Engineer: What are we starting from, and how does it sit?

The target is a dehydrogenase from Gammaproteobacteria: MSGGNIWSLDKDQSIKHVLLLLVEQLGQDAFSIEDRIETDRCAIYLRQPDEPDVRAYLYTLGQDEEHYGVHLEYPLLSEANPVYDAFENVSLPSLAEILAVHFGVAEILPLPVLH

The starting design is a 65-residue minibinder: SRERRFAQSAQLLAVAIRFLKSDGYSPEEKEDLAILIEHYREVLREFFDDPEEHRRFVEEIFRAQ

Analyst: It has no reliable placement on the target. All structures here are computed, and every effect on binding is a model's judgment of the interface, not a measurement.

Engineer: What comes of swapping the binder's Q to L at position 11, A to Q at 64 and Q to L at 65?

Analyst: Computed binding goes up, and this mutant becomes the parent sequence. The binder now settles with L11, in helix 1, against target L21, L111 and P112. Its Q64 only grazes target V113 and L114, and its L65 has no stable contact. Leucine plausibly suits that nonpolar patch, though no swap is isolated.

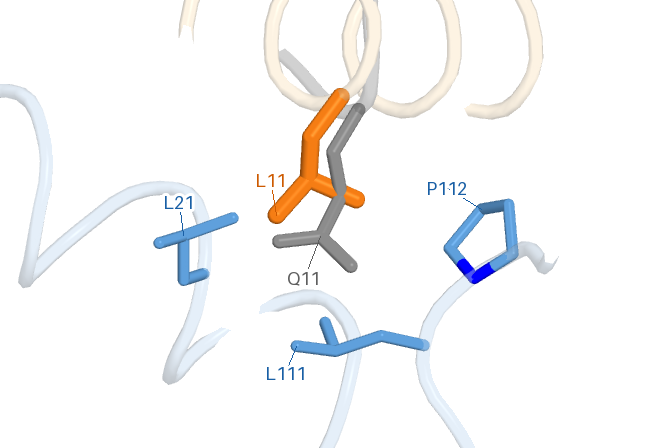
Q to L at position 11, with the old side chain gray, the new one orange, and target L21, L111 and P112 blue. Here and below, any dashes link polar atoms that lie close in one sampled model; the text counts only contacts that most of the models share.

Engineer: And L to A at position 11, D to E at 23 and L to F at 33?

Analyst: That ranks far worse, with no dependable placement. Alanine would fill less of the patch under binder L11, and phenylalanine may fit poorly where binder L33 meets target W7. Binder D23 has no lasting contact, making it a less likely cause.

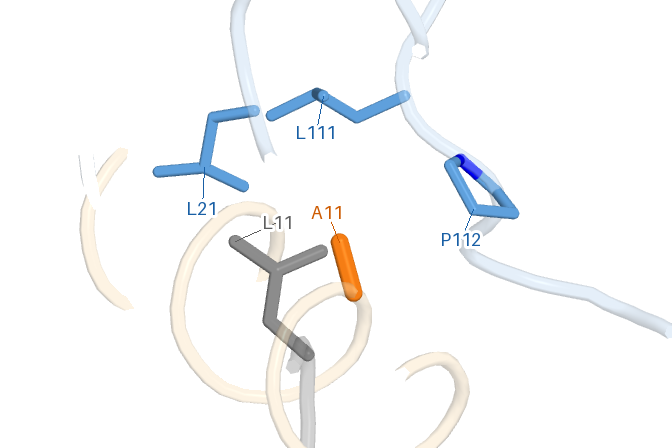
L to A at position 11, beside target L21, L111 and P112.

Engineer: What about L to A at position 33 alone?

Analyst: It is predicted to weaken binding. The placement becomes uncertain, suggesting that helix 2 needs leucine's bulk against target W7.

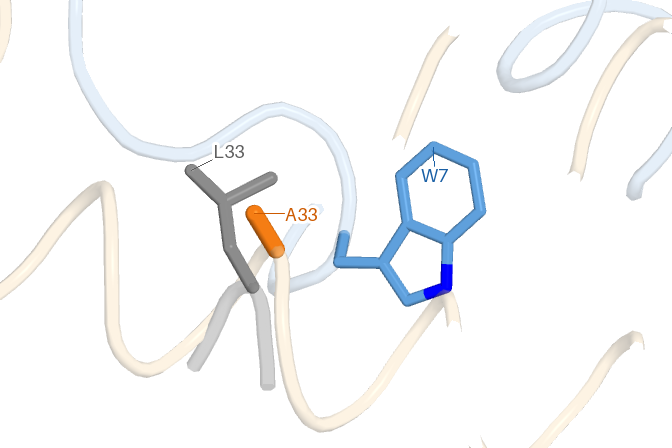
L to A at position 33, beside target W7.

Engineer: Take R to W at position 18, I to Y at 61 and L to V at 65.

Analyst: Predicted affinity falls sharply, and no clear pose remains. Tryptophan cannot replace binder R18's salt bridge to target E24, and tyrosine may crowd the spot where binder I61 meets target L114. The swaps' effects cannot be separated.

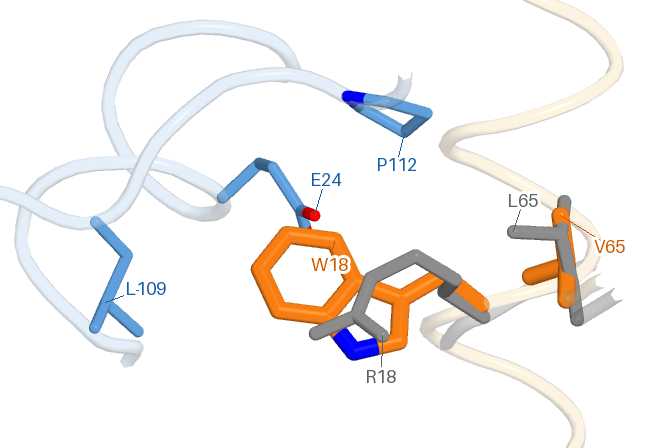
R to W at position 18 and L to V at 65, overlaid on the parent pose with target E24, L109 and P112.

Engineer: How about Y to H at position 40 with Q to W at 64?

Analyst: The mutant ranks worse and has no settled position. In the parent sequence, Y40 rests against target H17 and hydrogen-bonds to it, which the shorter histidine might not manage. Tryptophan also adds bulk near target V113 and L114, so either swap could matter.

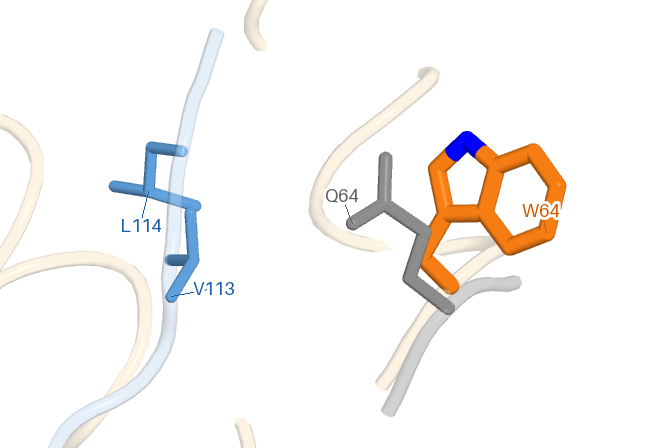
Q to W at position 64, near target V113 and L114.

Engineer: What does L to R at position 12 do?

Analyst: It is predicted to impair binding severely. Binder L12 nestles against target H17, L20 and L21. Arginine would bring a charge into that largely nonpolar site, probably explaining why the pose becomes unreliable.

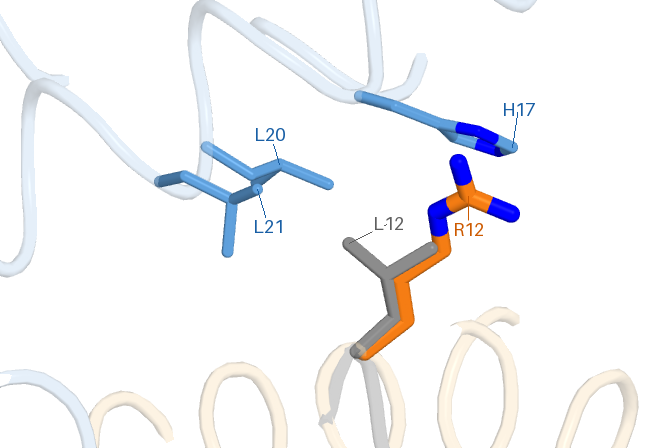
L to R at position 12, overlaid on the parent pose with target H17, L20 and L21.

Engineer: And D to R at position 32 with Q to A at 64?

Analyst: Computed binding goes down, leaving the placement in doubt. Binder D32 hydrogen-bonds to target N5 and lies against target W7, where arginine may be too long. Losing binder Q64's faint contacts could also contribute.

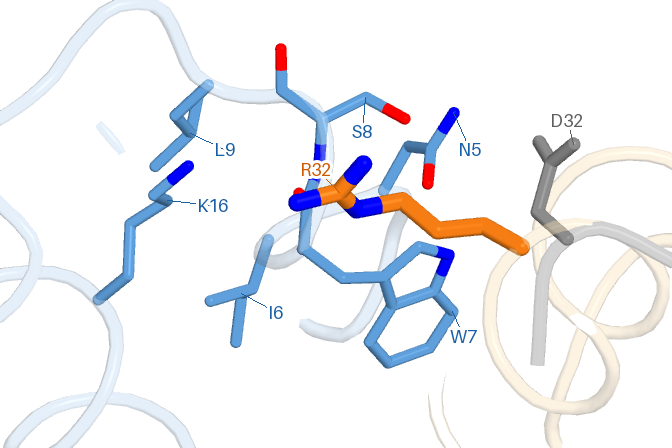
D to R at position 32, overlaid on the parent pose near target N5, W7 and S8.

Engineer: What happens with H to E at position 39?

Analyst: Predicted affinity rises, giving a new parent sequence. Binder H39 has no consistent contact, whereas E39 brushes target Q13. Elsewhere, binder V15, F19 and Y25 gain contacts with target L20, W7 and Q28, respectively. So light a touch explains little by itself; the binder may be seating better overall.

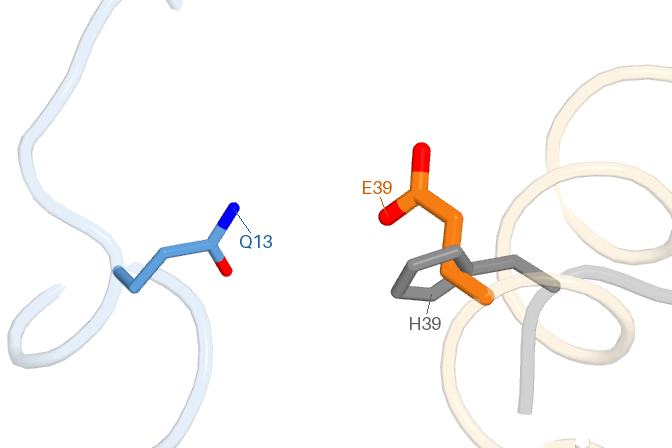
H to E at position 39, near target Q13.

Engineer: Consider F to Y at position 19 with Y to F at 25.

Analyst: The pair ranks far worse, without a trustworthy pose. Binder F19 lies against target W7, L20, V23 and E24, where a hydroxyl could be costly to bury. Binder Y25, in a loop against target W7 and Q28, loses a hydroxyl that may be useful.

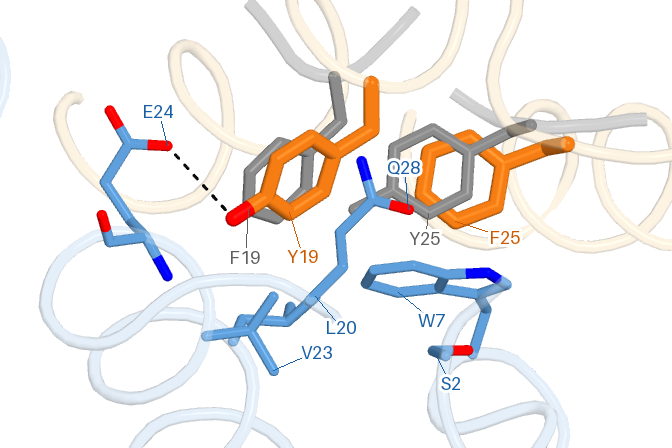
F to Y at position 19 and Y to F at 25, with target W7, L20, V23, E24 and Q28.

Engineer: How does L to F at position 12 fare?

Analyst: It is predicted to weaken binding. The ring keeps leucine's contacts with target H17 and L21 and adds L20. Binder R4 and Q8 gain polar bonds to target E66, but binder A14 loses target P112. Perhaps the ring displaces helix 1; the contacts alone don't explain the decline.

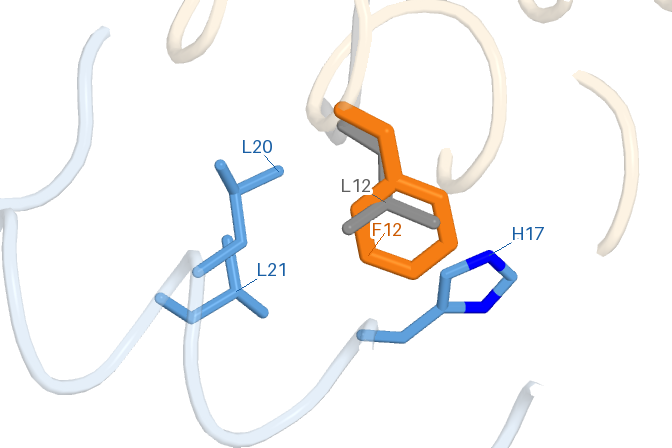
L to F at position 12, with target H17, L20 and L21.

Engineer: And E to F at position 29?

Analyst: Computed binding goes down steeply. Glutamate skims target M1, N5 and W7, and phenylalanine only skims target N5 and L20. However, binder F19 and Y25 lose target W7, and binder G24 loses its backbone hydrogen bond to target Q28. The ring seems to disturb its neighbors.

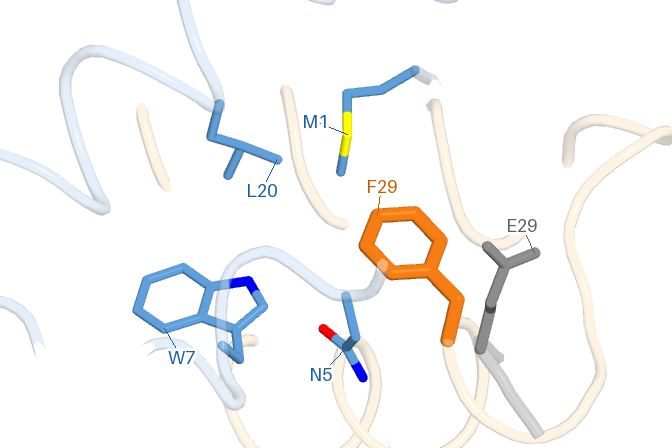
E to F at position 29, with target M1, N5, W7 and L20.

Engineer: What of Q to Y at position 8, L to E at 11 and Y to N at 25?

Analyst: Predicted affinity falls a long way. Binder Y8 keeps target E66 and adds L21, but binder E11 loses target L21, retaining L111. Binder N25 hardly reaches target W7, and its loop lets go of target Q28. Charge on a nonpolar patch and a missing ring are both plausible causes.

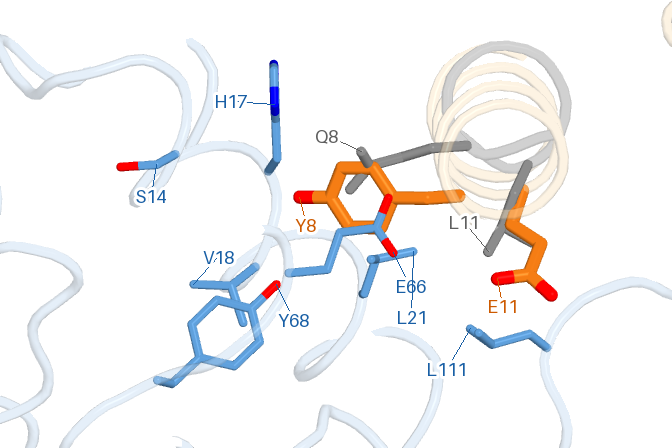
L to E at position 11 and Q to Y at 8, near target L21, E66 and L111.

Engineer: Suppose Q to Y at position 8 comes with F to L at 19.

Analyst: That is predicted to improve binding, and both swaps enter the parent sequence. Binder Y8 leans on target H17, whereas glutamine meets target E66, which now forms a salt bridge with binder R4. Binder L19 keeps target W7, L20 and V23 but drops E24. Leucine may match that nonpolar group better, though neither swap earns sole credit.

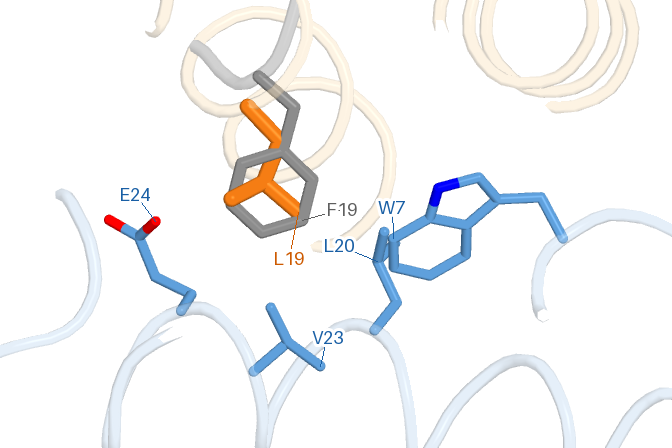
F to L at position 19, with target W7, L20, V23 and E24.

Engineer: What about V to K at position 15, R to F at 18 and L to K at 19?

Analyst: It ranks far worse and cannot be placed reliably. Binder V15 and L19 cover target L20 and its mostly nonpolar neighbors, where lysines would probably bury charge. Phenylalanine also removes the salt bridge to target E24.

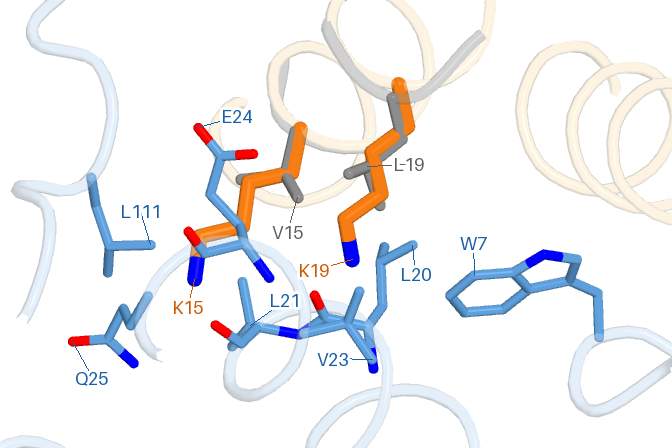
V to K at position 15 and L to K at 19, overlaid on the parent pose near target W7, L20, L21, V23 and E24.

Engineer: And L to V at position 12?

Analyst: This is predicted to weaken binding greatly. Valine keeps target H17 but misses L20 and L21, and binder Y25 loses target W7. With arginine and phenylalanine also ranking lower, the site appears to favor leucine's particular reach and shape.

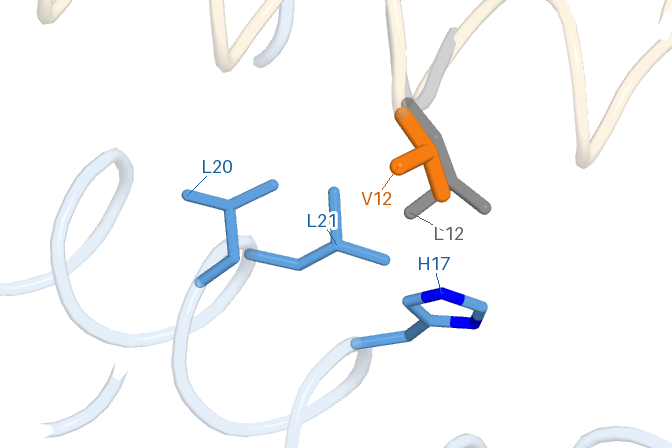
L to V at position 12, with target H17, L20 and L21.

Engineer: What does D to S at position 32 give?

Analyst: Predicted affinity rises substantially, and the swap is kept. Serine retains the contact with target W7 and hydrogen-bonds to target N5, which aspartate doesn't do in this parent sequence. Binder E28's backbone and E29 also engage target N5, while binder A16 gains target L20. A small, neutral side chain may let helix 2 settle closer to that target loop.

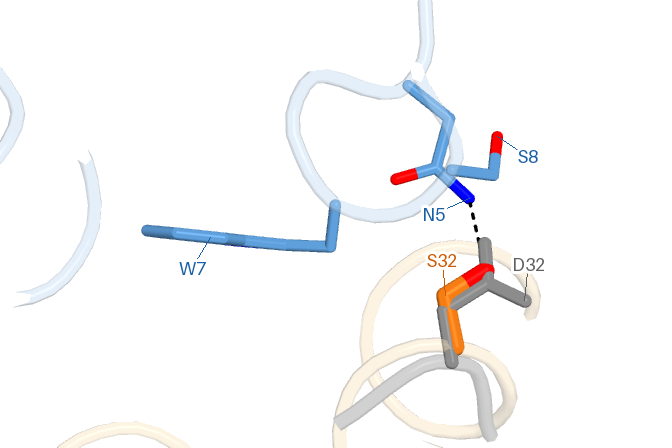
D to S at position 32, with target N5, W7 and S8.

Engineer: Which design ranks best overall?

Analyst: That mutant, which ranks far better than the start and has a confidently predicted interface. It carries the new residues Y8, L11, L19, S32, E39, Q64 and L65: SRERRFAYSALLLAVAIRLLKSDGYSPEEKESLAILIEEYREVLREFFDDPEEHRRFVEEIFRQL

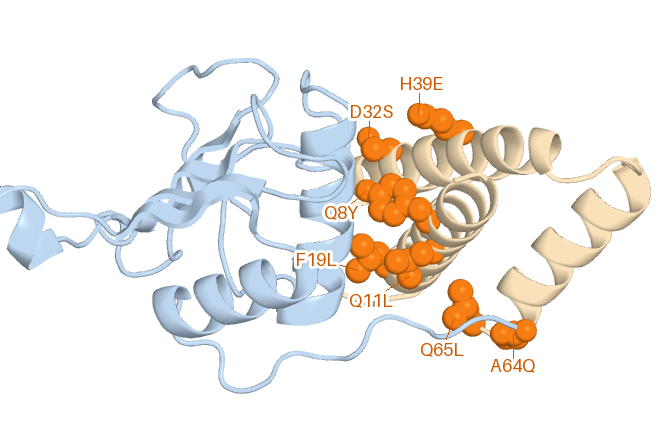
The final complex, with the target pale blue, the binder pale orange and side chains changed from the start as orange spheres.

Engineer: So what does this target want from a binder?

Analyst: The predictions favor a nonpolar face on helix 1, with L11, L12, V15 and L19 covering the patch around target L20 and L21. At its edges, binder R18 pairs with target E24, binder Y8 and Y40 meet target H17, and binder I61 meets target L114.

They also favor surrounding target W7 with the binder's L19, Y25, L33 and L36. Hydrogen bonds run from binder Y25 to target Q28, from binder E39 to target Q13, and from a small polar residue at binder position 32 to target N5.

Single swaps argue against resizing or charging binder L12, trimming L33 or putting phenylalanine at 29. Combined swaps suggest, less firmly, keeping charge away from binder positions 11, 15 and 19, and preserving R18 and Y25.